Q: What surface does this nanobody cover on its target, a TfoX/Sxy family protein from Actinomycetes?

The target sequence is MELLDRVRTLLPDAEEKRMFGGVSFMVEGAMAVAVGPDGLMVRVDRAERESLLDRPGVAEQRMGERVMGGWVRVDAGALAEDAVLREWVGRVVA

The starting binder is QVQLQESGGGLVQAGGSLRLSCAASGNIDDLLILGWYRQAPGKEREFVAAINVFGDTAYADSVKGRFTISRDNAKNTVYLQMNSLKPEDTAVYYCASLLVRYWGQGTQVTVSS

Predicted starting complex, target first:
């Protein structure tokens, strides 16, 4: 099952919007996660961001040269296990 | 923290135009994608349009071709030009930061037939 369909299963009530080269999942009018060609864009606590970036498959999310400081990108390969994907998605619905 | 202040709402006849403005301030990383939602009485809030700092846009199907979102990065201000207005466009319009859960107070748009 493709990453997009797997995220749909985890966020069945979230509104999806195709924008900026990916599919954004909206919770209460804001992006919570977005699925793109490189994996999953996840909103995270800024205080945790630096430690999360040390995990394999986790990188800065950028918009051009600008770092999106409340977000990380998680490579699709790092999300192969459903439990791992569920943990990442769970951060934005809590 | 993000602050968003909408203006430009009002009463207009069907077929008319309005331009909404949103003055944004706060952490610039939270302002990279700004947009508009709207909420009519008794309905859920719905996405209208979004724009990023490079001018890339996205629109709800219901407004595509009639509404144009734009931004002035020097002023941190986002605009929604609304043309060919219909009574079903009547709603409170909220400026939003799509990267965080932040909306302004809203501005009323009323389109009379």
């Amino acid at each position: 099952m493709e990453l997009l369909d797997r995220v749909r299963t985890l966020l069945p009530d979230a509104e999806e919007k195709r924008m900026f080269g990916g599919v954004s999942f909206m919770v209460e009018g804001a992006m919570a996660v977005a699925v793109g060609p490189d994996g999953l864009m996840v909103r995270v606590d800024r205080a945790e961001r630096e430690s999360l970036l040390d995990r394999p498959g986790v990188a800065e999310q950028r918009m051009g040269e600008r770092v999106m400081g409340g977000w990380v990108r998680v490579d699709a390969g790092a999300l192969a296990e459903d439990a791992v994907l569920r943990e990442w998605v769970g951060r934005v619905v809590a | 923290q993000v602050q968003l202040q909408e203006s430009g709402g009002g009463l207009v006849q069907a077929g008319g135009s309005l331009r909404l403005s949103c003055a944004a301030s706060g952490n610039i990383d939270d302002l990279l994608i700004l947009g508009w939602y709207r909420q009519a009485p008794g309905k859920e809030r719905e996405f209208v349009a979004a724009i990023n700092v490079f001018g890339d846009t996205a629109y709800a199907d219901s407004v595509k071709g009639r509404f144009t979102i734009s931004r002035d990065n020097a002023k941190n201000t986002v605009y929604l030009q609304m043309n060919s207005l219909k009574p079903e466009d009547t709603a409170v319009y909220y400026c939003a930061s799509l990267l965080v859960r932040y909306w302004g107070q809203g501005t009323q748009v009323t389109v009379s037939s």

A: It covers a methionine-rich patch of strands and loops, including Met19, Phe20, Met31, Met63 and Met68, bordered by Arg46 and Arg66. Numbering is sequential along each chain, with no antibody scheme. All structures and binding changes here are computed, not measured.

Q: Each round makes swaps in the parent sequence, the best binder so far. With glutamate in place of Asp29, leucine in place of Asn52 and arginine in place of Asp56, is binding tighter or looser?

A: Far looser, by prediction, with no reliable pose. The binder's Asn52 and Asp56 lie against the target's Phe20 in the parent, so disturbing that area may be costly.

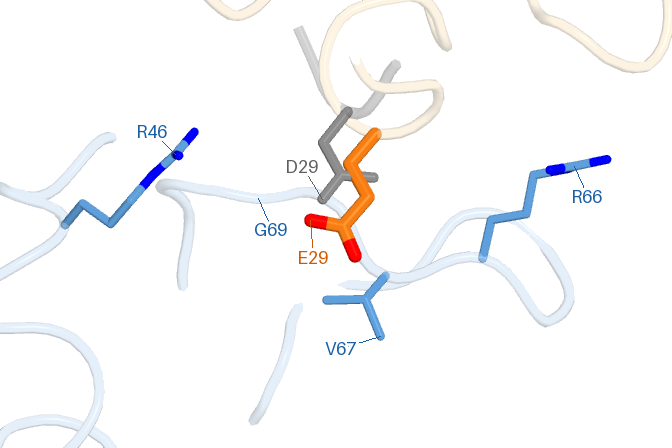
Glutamate in place of Asp29 near Arg46 and Gly69, with the old side chain gray, the new one orange and target residues blue. Each close-up shows one of several predicted models, with close polar atoms joined by dashes; some don't hold up in repeat predictions, and the text doesn't count them.

Q: Is the variant with histidine in place of Asp29 and arginine in place of Ala58 worse?

A: Yes, it is predicted to be far worse, and its placement is uncertain. The binder's small Ala58 rests on the target's Met19, where arginine may not fit.

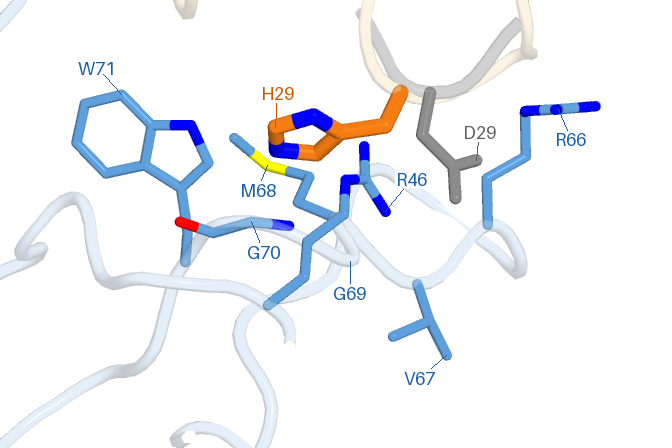
Histidine in place of Asp29, laid onto the parent's pose near the target's Arg46 and Gly69.

Q: Is binding better with phenylalanine in place of Ile28, proline in place of Asp56 and histidine in place of Arg101, or not?

A: Not better: the prediction is far worse, without a dependable pose. The swaps remove the arginine that pairs with the target's Glu28, and proline could distort CDR2, but the cause is unresolved.

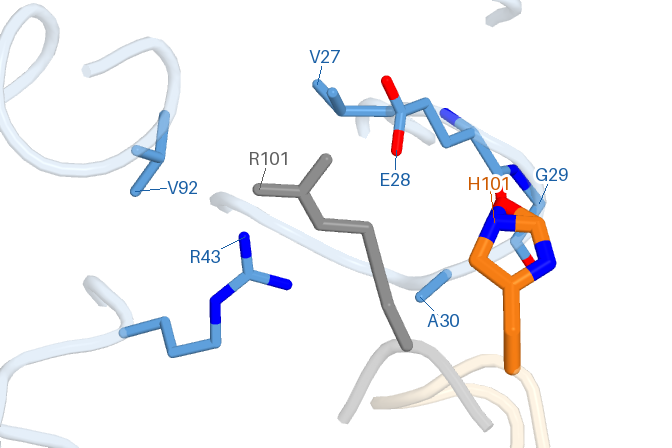
Histidine in place of Arg101, near the target's Glu28, Ala30 and Arg43.

Q: Do glutamate in place of Asn52, tyrosine in place of Leu98 and alanine in place of Leu99 tighten or loosen binding?

A: They are expected to loosen it greatly, and no clear pose emerges. The parent's CDR3 leucines cover the target's Met19, Met26, Met31, Met68 and Trp71. Enlarging one and shrinking the other plausibly spoils that hydrophobic fit.

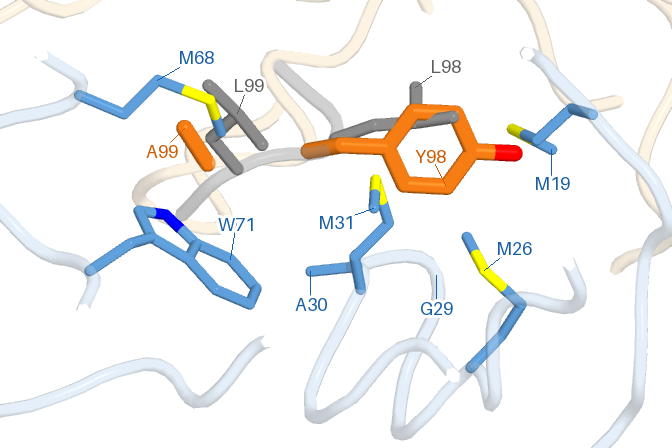
Tyrosine in place of Leu98 and alanine in place of Leu99, laid onto the parent's pose by the target's Met31 and Trp71.

Q: Is binding worse with leucine in place of Asp30 and tyrosine in place of Phe54?

A: Yes, the prediction is worse. Leucine gives up the salt bridge to the target's Arg46. Tyrosine keeps the packing on the target's Met63 and Gly64 and adds a hydrogen bond to the Met63 backbone, apparently too little to compensate.

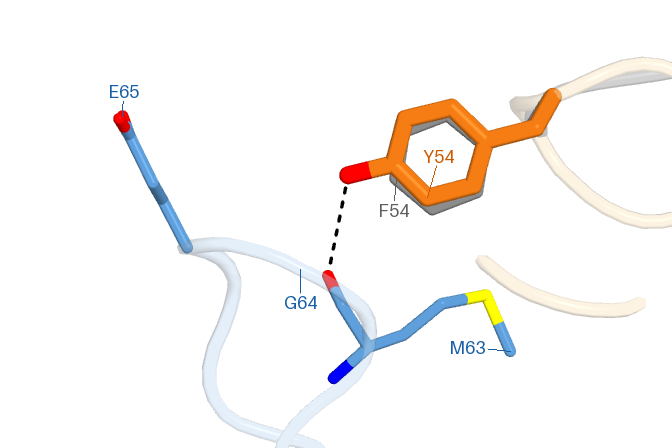
Tyrosine in place of Phe54, beside the target's Met63 and Gly64.

Q: Do serine in place of Leu32 and glutamate in place of Ile51 improve binding, or not?

A: They don't. Modelled binding is far worse and the pose is doubtful. The binder's Leu32 leans on the target's Met63 and Arg66, which serine is probably too small to cover. Position 51 usually faces a nanobody's core, a poor place for charge.

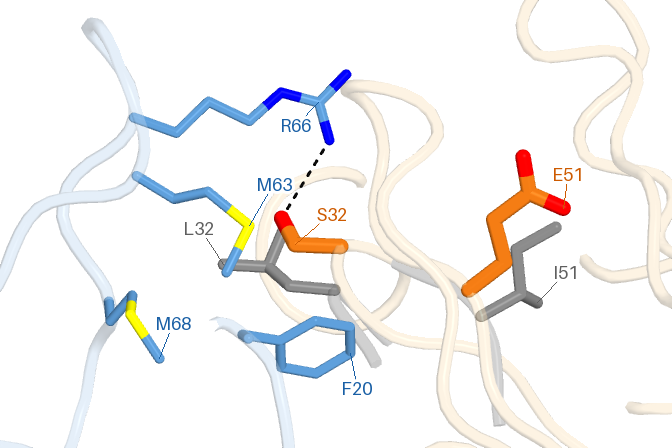
Serine in place of Leu32 and glutamate in place of Ile51, with the target's Phe20, Met63 and Arg66.

Q: Tighter or looser with leucine in place of Asn27, threonine in place of Leu32 and phenylalanine in place of Leu99?

A: Much looser, the prediction says, with no trustworthy pose. The binder's Asn27 only grazes the target, so suspicion falls on losing the leucines against the target's Met63 and Trp71.

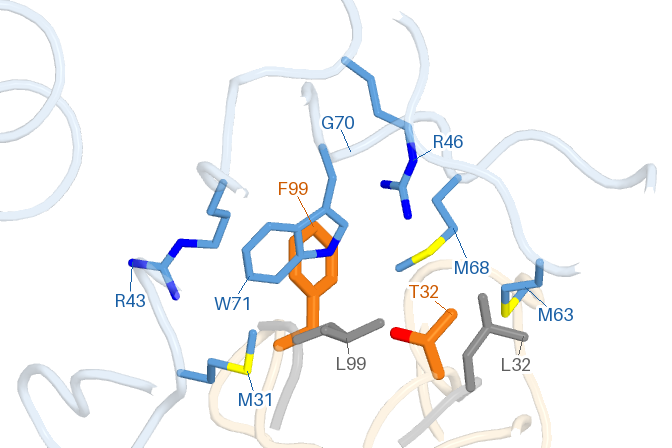
Phenylalanine in place of Leu99 and threonine in place of Leu32, near the target's Met31, Met63 and Trp71.

Q: Is the variant with phenylalanine in place of Leu32 and tryptophan in place of Phe54 worse?

A: Yes, far worse as computed, and it cannot be placed reliably. Both original side chains meet the target's Met63, so larger rings may crowd that loop.

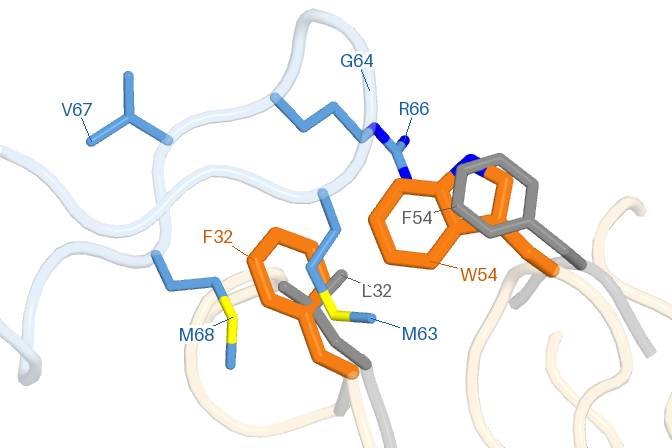
Phenylalanine in place of Leu32 and tryptophan in place of Phe54, around the target's Met63 and Gly64.

Q: Is binding better with glutamate in place of Ile28 and threonine in place of Val100, or not?

A: Better, yes, by prediction, and this becomes the parent sequence. Neither new side chain makes a firm contact. The binder's Asp29 gains a hydrogen bond to the backbone of the target's Gly69, while its Arg101 loses the target's Glu28 and Ala30. These shifts don't clearly explain the gain.

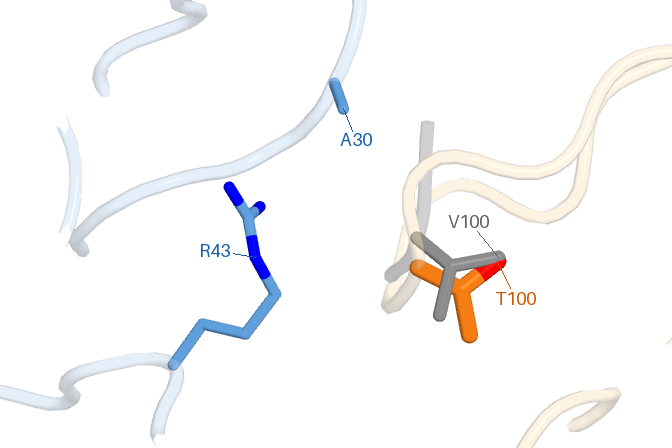
Threonine in place of Val100, near the target's Ala30 and Arg43.

Q: With phenylalanine in place of Asp29 and tyrosine in place of both Leu98 and Leu99, is binding tighter or looser?

A: Predicted binding is far looser, with no settled pose. In this parent, Asp29 forms a salt bridge with the target's Arg46, which phenylalanine cannot do. The tyrosines may also be too bulky around the target's Met31.

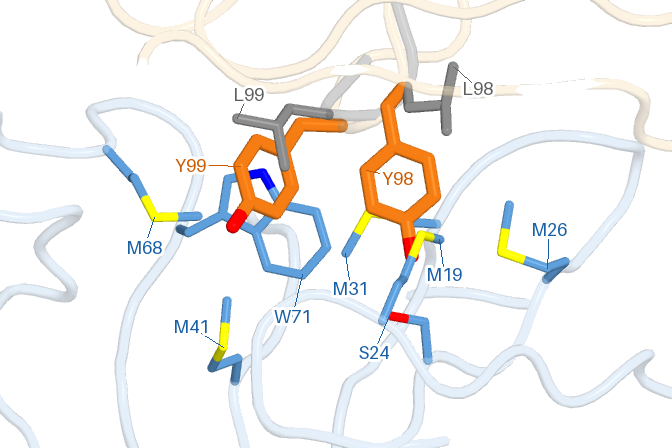
Tyrosine in place of Leu98 and Leu99, laid onto the parent's pose by the target's Met31 and Trp71.

Q: Is binding worse with glutamate in place of Asp29, isoleucine in place of Leu32 and threonine in place of Ile33?

A: Yes, it is expected to be far worse, and the pose is unreliable. Glutamate keeps the charge, whereas threonine offers less hydrophobic surface to the target's Phe20, Met31 and Met63. Isoleucine's different branching could matter too.

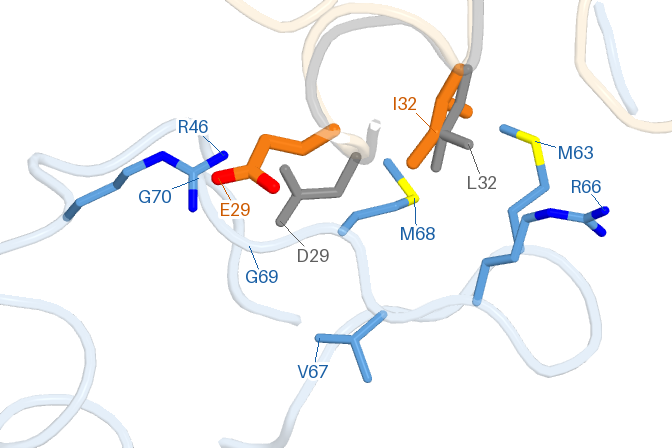
Isoleucine in place of Leu32 and glutamate in place of Asp29, laid onto the parent's pose near the target's Arg46 and Met63.

Q: Is binding better with just leucine in place of Asn52 and arginine in place of Asp56, or not?

A: No, the prediction is far worse. Both still touch the target's Phe20, and leucine adds Met63. However, the binder's Phe54 slips off the target's Gly64 and its Leu98 stops packing against Met31, suggesting a poorer overall seating.

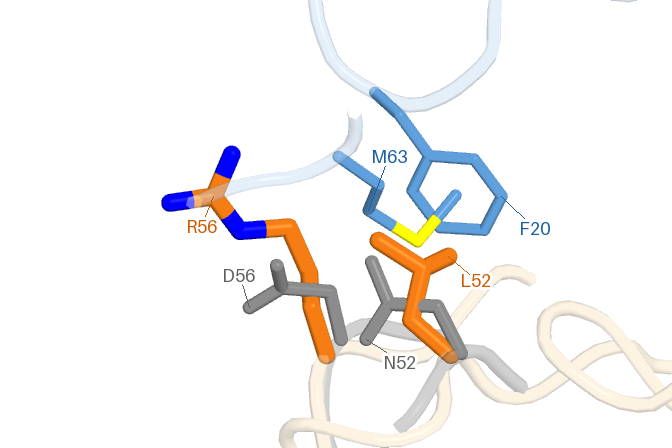
Leucine in place of Asn52 and arginine in place of Asp56, by the target's Phe20 and Met63.

Q: Do glutamate in place of Asp29, valine in place of Phe54 and glycine in place of Arg101 tighten or loosen binding?

A: They tighten it in the prediction, giving a new parent sequence. The longer Glu29 keeps the target's Arg46 and Gly69 and also reaches Met68 and the Gly70 backbone. Valine still meets the target's Met63, and glycine removes a positive charge near its Arg43. The binder's Glu28 now pairs with the target's Arg66, although Asp30 loses its salt bridge. Any of the swaps could contribute.

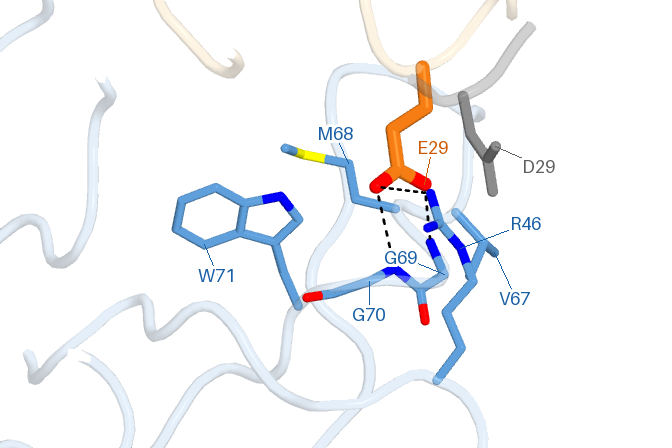
Glutamate in place of Asp29, with the target's Arg46, Met68, Gly69 and Gly70.

Q: Is the variant with threonine in place of Ala50, valine in place of Ile51 and leucine in place of Asn52 worse?

A: Yes, far worse in the model. Leucine meets the target's Phe20 and Met63 just as asparagine does, but the binder's Phe47 and Ala58 both lose the target's Met19. Leu52 recurs in poor variants, though never alone.

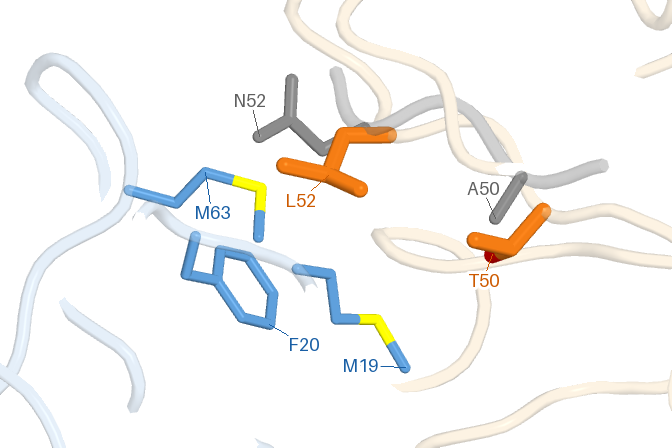
Leucine in place of Asn52 and threonine in place of Ala50, near the target's Met19, Phe20 and Met63.

Q: Is binding better with aspartate in place of Val53, alanine in place of Val54 and leucine in place of Thr57, or not?

A: It is predicted to be far worse. Both valines pack against the target's Met63, and their replacements hardly reach that loop, which likely costs hydrophobic contact. Aspartate forms no salt bridge with the target's nearby Arg66.

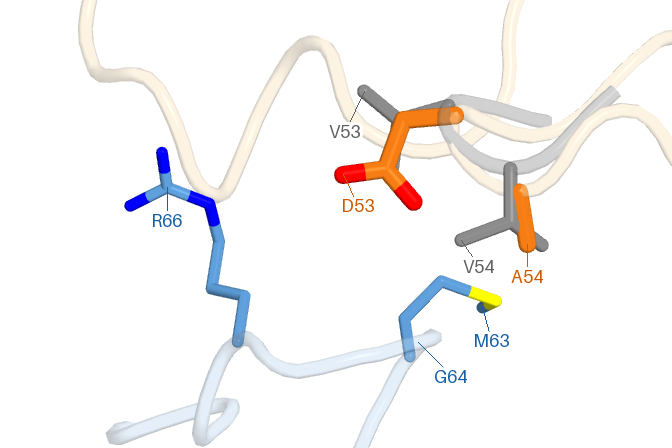
Aspartate in place of Val53 and alanine in place of Val54, by the target's Met63, Gly64 and Arg66.

Q: Tighter or looser with valine in place of Ala50 and methionine in place of Asp56?

A: Neither; predicted binding is about the same, so the parent sequence stays. Valine gains packing on the target's Met19 and Phe20, and methionine keeps Phe20. Perhaps offsetting this, the binder's Phe47 loses Met19 and its Leu99 loses a backbone hydrogen bond to the target's Arg43.

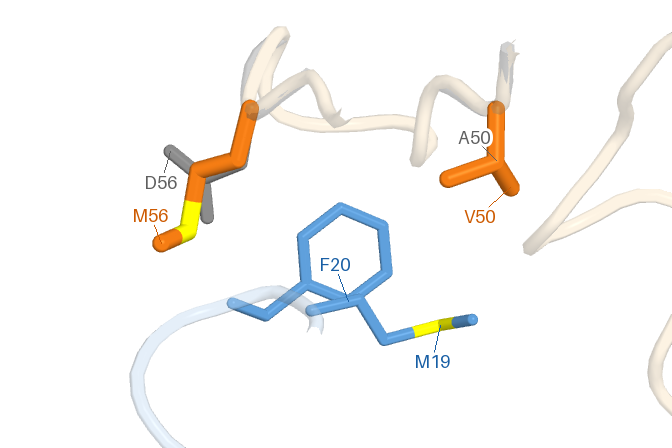
Valine in place of Ala50 and methionine in place of Asp56, by the target's Met19 and Phe20.

Q: Which design is best overall?

A: The one carrying Glu28, Glu29, Val54, Thr100 and Gly101. It has a confidently modelled interface and is predicted to bind far better than the start.

Its sequence is QVQLQESGGGLVQAGGSLRLSCAASGNEEDLLILGWYRQAPGKEREFVAAINVVGDTAYADSVKGRFTISRDNAKNTVYLQMNSLKPEDTAVYYCASLLTGYWGQGTQVTVSS

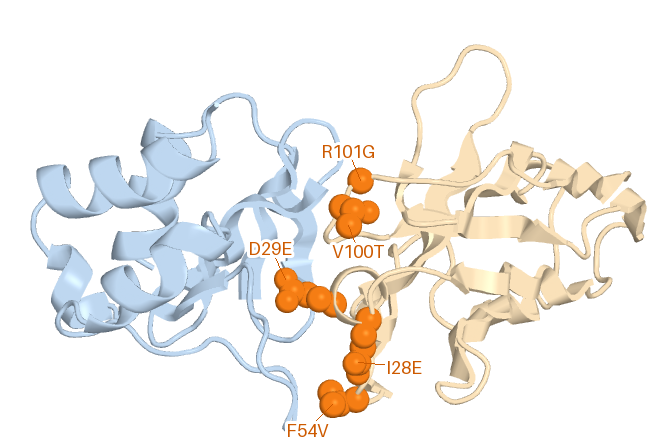
The final complex, with the target pale blue, the binder pale orange and side chains that differ from the start as orange spheres.

Q: What does this target want from a binder?

A: The predictions favor aliphatic side chains over its methionines: the binder's Leu32, Ile33, Val53 and Val54 around the target's Met63, and Leu98 and Leu99 across the patch from Met19 to Trp71, with Leu98 hydrogen-bonding to the Met31 backbone. The binder's Phe47 and Ala58 cover the target's Met19, and Asn52 sits against Phe20. At the rim, they favor acids at binder positions 28 and 29, facing the target's Arg66 and Arg46, and no positive charge is needed at 101.

They argue against aromatic rings at binder positions 32, 98 and 99, small or polar replacements in the Met63 cluster, leucine or glutamate at 52, and arginine at 56 or 58. Since every round combines swaps, these preferences are inferred from groups of changes.